Mutating a nanobody against Mycoplasma ribonucleotide reductase

Target, ribonucleotide reductase from Mycoplasma (possibly a single domain): MLLAYISRTNNIQNIVNKLSLDAKSIINISDNPDLILEQDFCLLTYTDFLGQIPDIVLSFLSKNSLKLKAVAGSGNRNFGRNFCGAAKKIQELYHVPIVALFELSGDDESIRNFKEFLITH

Starting nanobody, numbered sequentially rather than by an antibody scheme: QVQLVESGGGLVQPGGSLRLSCAASGSISSFIAMGWYRQAPGEQRESVASMTRDGGINYADSVKGRFTISRDNAKNTVALQMNSLKPEDTAVYYCHAFEYRRGRQSEYWGQGTQVTVSS

All structures and binding changes here came from a computational model that scored predicted interfaces, and none was measured.

1. Tyr59Leu, in the nanobody's CDR2, was predicted to diminish binding. The tyrosine had only grazed the target's His95, yet with leucine the model could not place the nanobody confidently. So faint a contact did not explain the loss, and the starting design remained the running best.

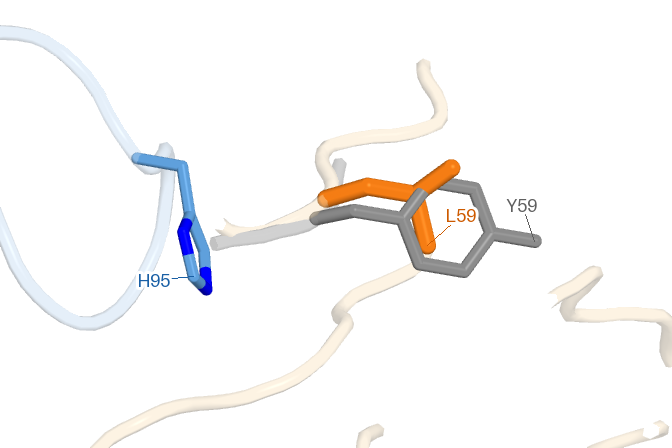
Tyr59Leu beside the target's His95, with the old side chain gray, the new one orange and target residues blue. In every panel, a dashed line is a polar contact in that particular model; the text follows the consensus of the predictions, so the two can differ.

2. With Ala33Val, in CDR1, predicted affinity rose. Alanine had hardly reached the target's Leu93, whereas valine packed against both Leu93 and Tyr94, its two extra methyl groups probably filling space over this hydrophobic patch. The nanobody's Thr52 also gained packing on the target's Ser65, and its Asn58 a hydrogen bond to the Tyr94 backbone. This mutant became the running best.

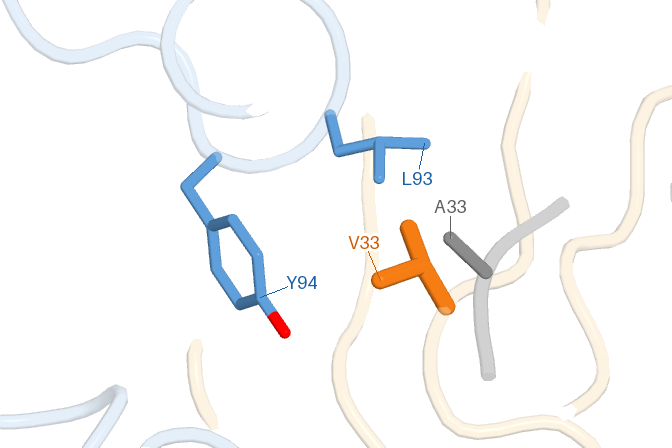
Ala33Val with the target's Leu93 and Tyr94.

3. Ile32Arg, also in CDR1, made the nanobody far less likely to bind, by the model. Isoleucine had rested against Leu58 on a target helix, and the arginine mutant had no reliable pose. A long, charged side chain was probably a poor partner for that nonpolar surface.

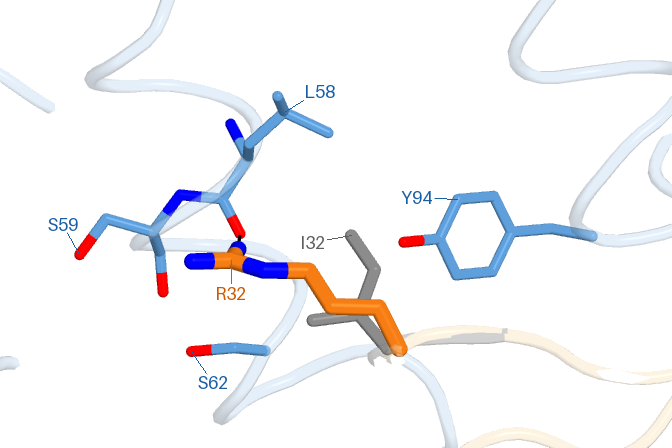
Ile32Arg with the target's Leu58, Ser59, Ser62 and Tyr94.

4. Gln105Gly, in CDR3, sent predicted affinity sharply down. The glutamine had packed against the target's Gln52 and Leu58 and hydrogen-bonded to Asp55 and the backbone of Ile53. No dependable pose emerged with glycine, which has no side chain to do this work and may also have loosened the loop.

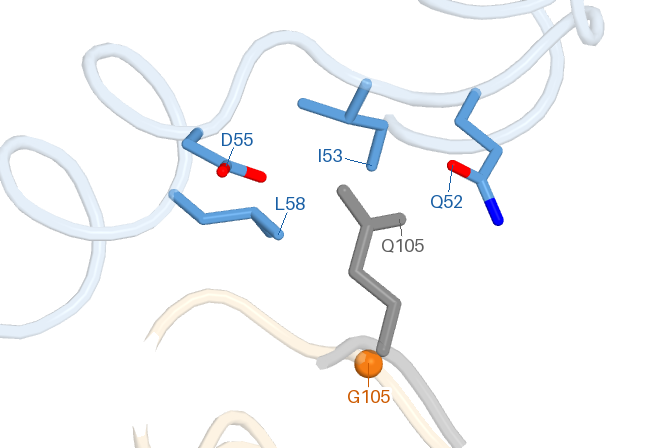
Gln105Gly laid onto the earlier design's pose, with the target's Gln52, Ile53, Asp55 and Leu58.

5. Tyr59Arg was inferior to the running best by the score. Arginine brushed the target's His95 just as tyrosine had, but the nanobody's Gln105 lost its hydrogen bond to the target's Asp55. Since leucine had also fared worse here, the tyrosine may have mattered indirectly, perhaps by supporting the nanobody's own structure.

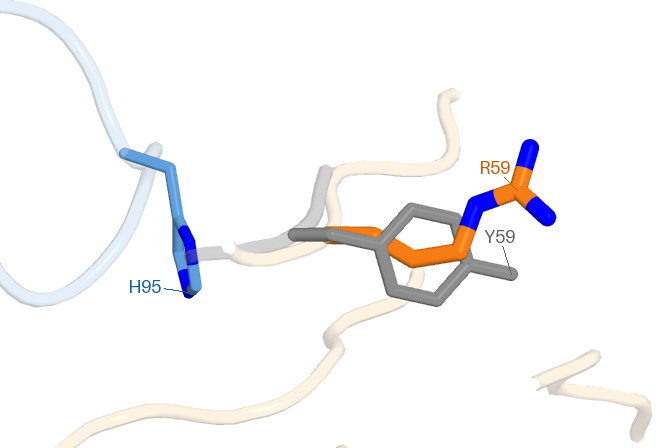
Tyr59Arg beside the target's His95.

6. Predicted affinity fell with Thr52Ile, in CDR2. Threonine had hydrogen-bonded to the target's Ser65 and packed on Ser65 and Tyr94; isoleucine, lacking a hydroxyl, kept only the Tyr94 contact. The nanobody's Val33 lost its packing on Tyr94, and its Ser50 and Asp54 lost hydrogen bonds to the target backbone at Leu93 and Ser65, respectively. A new bond from Ser50 to the target's His95 apparently could not compensate.

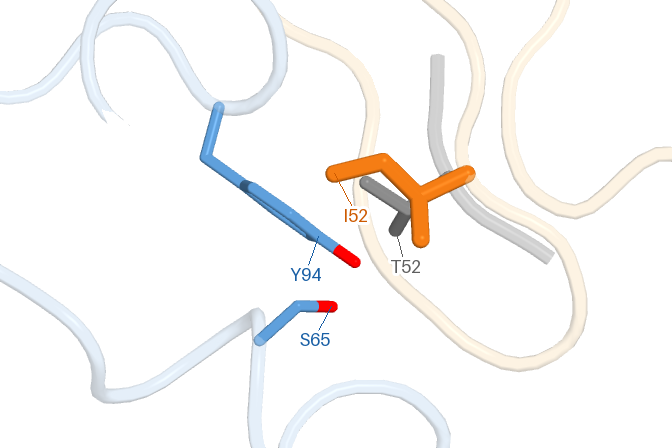
Thr52Ile with the target's Ser65 and Tyr94.

7. Val33Ser was predicted to diminish binding greatly. Valine had lain against the target's Leu93 and Tyr94, and with serine the model found no convincing arrangement of the complex. A small, polar side chain presumably left that hydrophobic patch poorly covered.

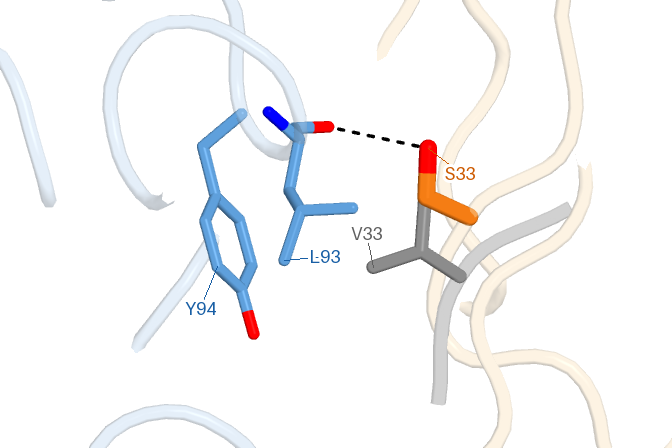
Val33Ser with the target's Leu93 and Tyr94.

8. Ser106Thr, in CDR3, proved superior by the score. Neither residue touched the target consistently, so the contacts offered no explanation. Threonine's branched side chain favors an extended backbone and might have steadied the loop between the nanobody's Gln105 and Glu107, but that was conjecture. The mutation joined Ala33Val in the running best.

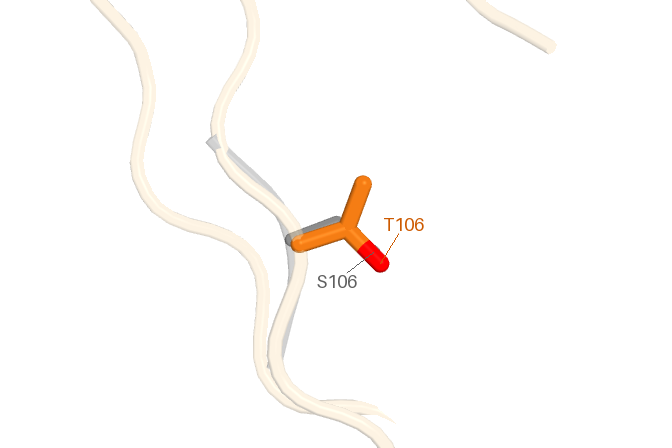
Ser106Thr, with no target residue close enough to be drawn.

9. Gln105Glu caused a steep fall in predicted affinity. Glutamine had bonded to the target's Asp55 and Ile53 backbone while packing on Gln52 and Leu58, and the glutamate mutant could not be positioned with confidence. The two side chains are nearly the same shape, so the likely trouble was replacing a hydrogen-bond donor with a negative charge beside Asp55.

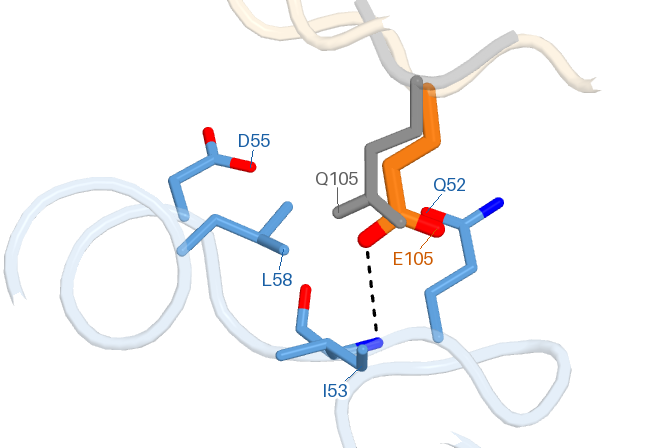
Gln105Glu with the target's Gln52, Ile53, Asp55 and Leu58.

10. Ile32Val left the nanobody less likely to bind, by the model. In the running best, isoleucine lightly touched the target's Leu58, Ser62 and Tyr94, while valine, one carbon shorter, grazed only Tyr94. The nanobody's Asp54 also lost a hydrogen bond to the backbone of the target's Asn64. Together with the arginine result, this suggested that the position needed both nonpolar character and enough reach.

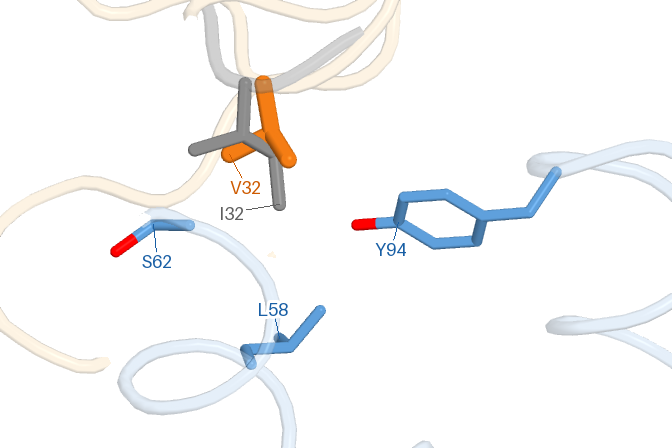
Ile32Val with the target's Leu58, Ser62 and Tyr94.

11. Tyr100Leu, in CDR3, was predicted to boost binding. Tyrosine had packed on the target's Asp55 and Leu58; leucine kept only Leu58, and the nanobody's framework residue Ser47 gained packing on the target's Glu92. A smaller aliphatic group may have fitted Leu58 well without crowding the charged Asp55. The running best now carried Ala33Val, Ser106Thr and Tyr100Leu.

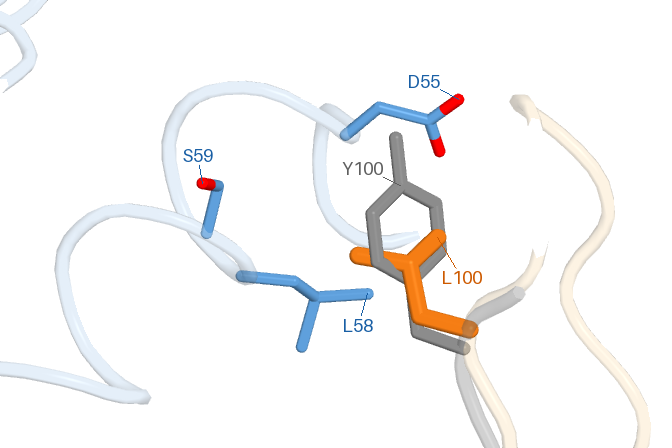
Tyr100Leu with the target's Asp55, Leu58 and Ser59.

12. Glu107Arg, in CDR3, was far inferior by the score. Glutamate had formed a salt bridge with the target's Lys89, whereas arginine merely skimmed Glu92 and Leu93. The nanobody's Phe98 also lost its packing on Lys89, and its Leu100 no longer packed on the target's Leu58. Reversing the charge probably turned attraction into repulsion and unsettled the neighboring contacts.

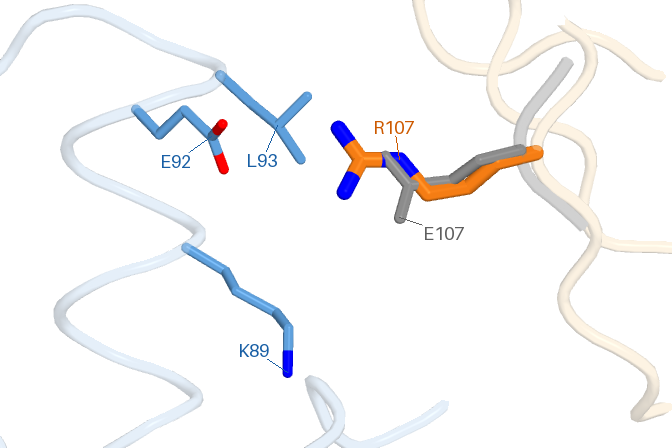
Glu107Arg with the target's Lys89, Glu92 and Leu93.

13. Val33Ala, which restored the starting residue, was predicted to diminish binding severely. In place of valine's packing on the target's Leu93 and Tyr94, there was no trustworthy pose at all. Because alanine is nonpolar, this suggested that lost bulk was enough to do the damage, and that the other retained mutations could not make up for it.

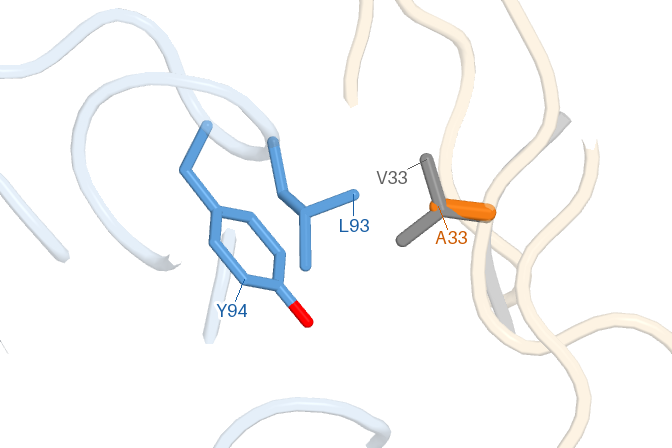
Val33Ala with the target's Leu93 and Tyr94.

14. With Ser50Asn, in CDR2, predicted affinity dropped a long way. Both serine and asparagine hydrogen-bonded to the backbone of the target's Leu93, so the contacts did not account for the drop. The larger amide may have been hard to accommodate.

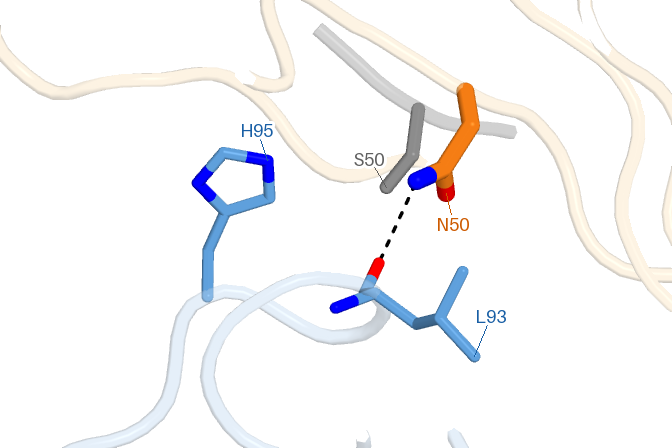
Ser50Asn with the target's Leu93 and His95.

15. Ser50Met made binding much less likely, by the model. Methionine gave up serine's hydrogen bond to the target's Leu93 backbone and packed on Leu93 and His95 instead. A larger polar residue and a larger nonpolar one had now both fared badly, which pointed to limited room at this position.

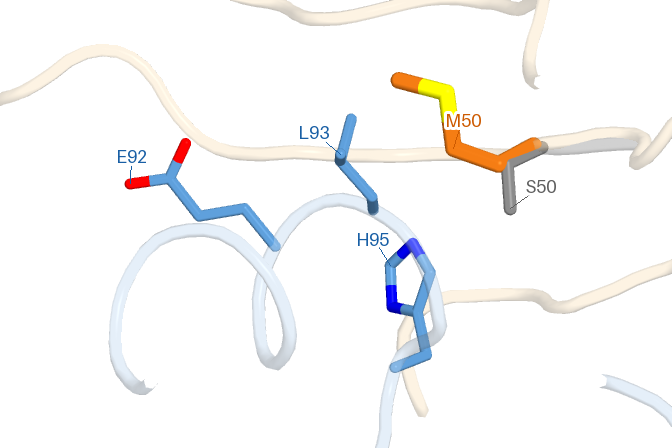
Ser50Met with the target's Glu92, Leu93 and His95.

16. Gln105Glu, repeated now that the running best carried Leu100, was again far inferior by the score. This time the model gave a pose, in which glutamate kept the packing on the target's Gln52 and Leu58 and the hydrogen bond to the Ile53 backbone. The bond to Asp55, however, was replaced by two negative charges lying close together, supporting repulsion as the cause.

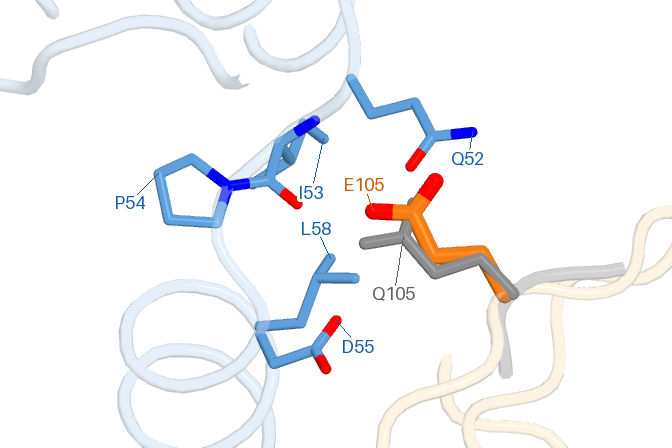
Gln105Glu with the target's Gln52, Ile53, Pro54, Asp55 and Leu58.

17. Ser29Phe, in CDR1, was predicted to diminish binding. Neither side chain made lasting contact with the target, leaving the result unexplained by the interface. The bulky ring might have altered the loop that carried the nanobody's Ile32 and Val33.

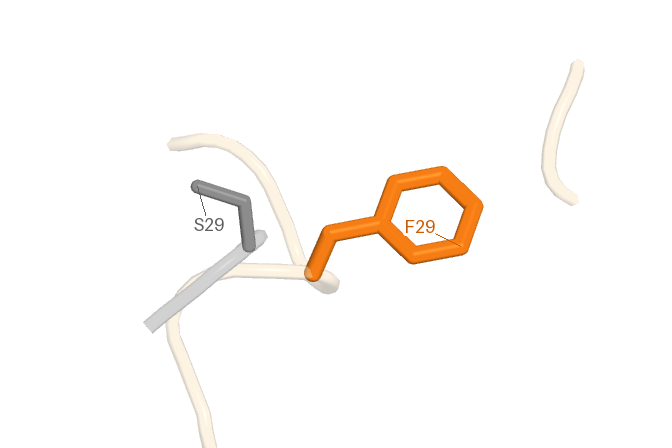
Ser29Phe, with no target residue near enough to be drawn.

18. Val33Ile left predicted affinity essentially unchanged. Isoleucine packed on the target's Leu93 and Tyr94 just as valine had. The patch seemed to accept either branched hydrophobic residue, with no clear reward for the extra carbon, and the running best kept valine.

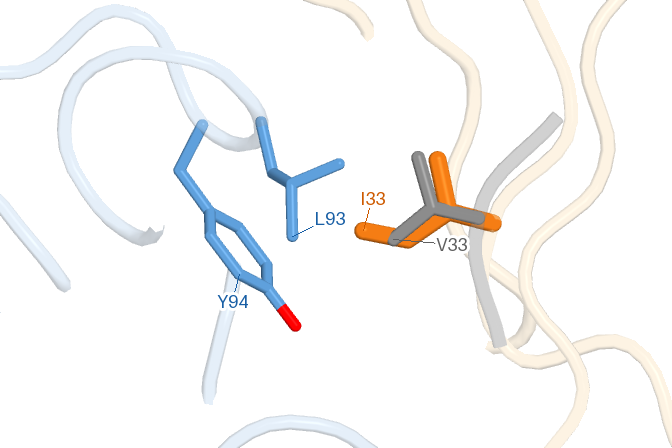
Val33Ile with the target's Leu93 and Tyr94.

19. Val33Ser, retried with Thr106 and Leu100 present, once more brought a large fall in predicted affinity. Valine's contacts with the target's Leu93 and Tyr94 again gave way to an uncertain pose. Serine and alanine both appeared too small for a site that valine and isoleucine could fill.

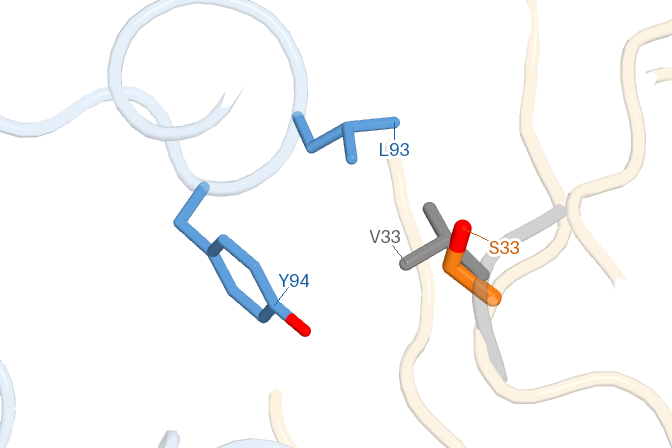
Val33Ser with the target's Leu93 and Tyr94.

The best design overall carried Ala33Val, Tyr100Leu and Ser106Thr. It was far superior to the starting nanobody by the score, and its interface was predicted with confidence.

Final nanobody: QVQLVESGGGLVQPGGSLRLSCAASGSISSFIVMGWYRQAPGEQRESVASMTRDGGINYADSVKGRFTISRDNAKNTVALQMNSLKPEDTAVYYCHAFELRRGRQTEYWGQGTQVTVSS

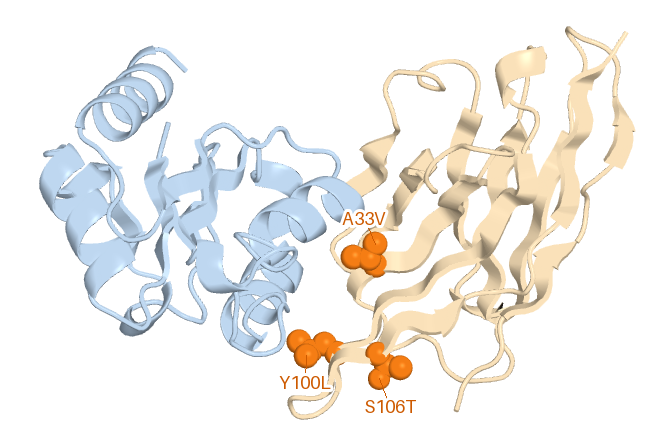
The whole final complex, with the target pale blue, the nanobody pale orange and the side chains that differ from the start shown as orange spheres.

Taken together, the predictions favored nonpolar cover for two helical patches on the target. At Leu93 and Tyr94, they favored a branched hydrophobic residue at nanobody position 33, either valine or isoleucine, over alanine or serine. At Leu58, they favored isoleucine over valine or arginine at nanobody position 32, and leucine over tyrosine at position 100. The nanobody's Phe98, never mutated, spanned both patches and also touched the target's Lys89.

Around these patches, the predictions favored closely matched polar side chains on the nanobody: a neutral amide at 105 for the target's Asp55 and Ile53 backbone, an acid at 107 for Lys89, a small serine at 50 for the Leu93 backbone, and threonine's hydroxyl at 52 for Ser65. Other nanobody contacts went untested, namely Tyr37 and Ser47 with the target's Glu92, Ser47 and Asn58 with His95, Asn58 with Tyr94, and Asp54 with Ser62, Asn64 and Ser65. The model also preferred the nanobody's Ser29, Tyr59 and Thr106 to the alternatives tried, though they made little or no contact. The changes most strongly disfavored were a negative charge beside the target's Asp55, arginine facing its Lys89 or Leu58, extra bulk at nanobody position 50, and a shrunken side chain at nanobody position 33 or 105.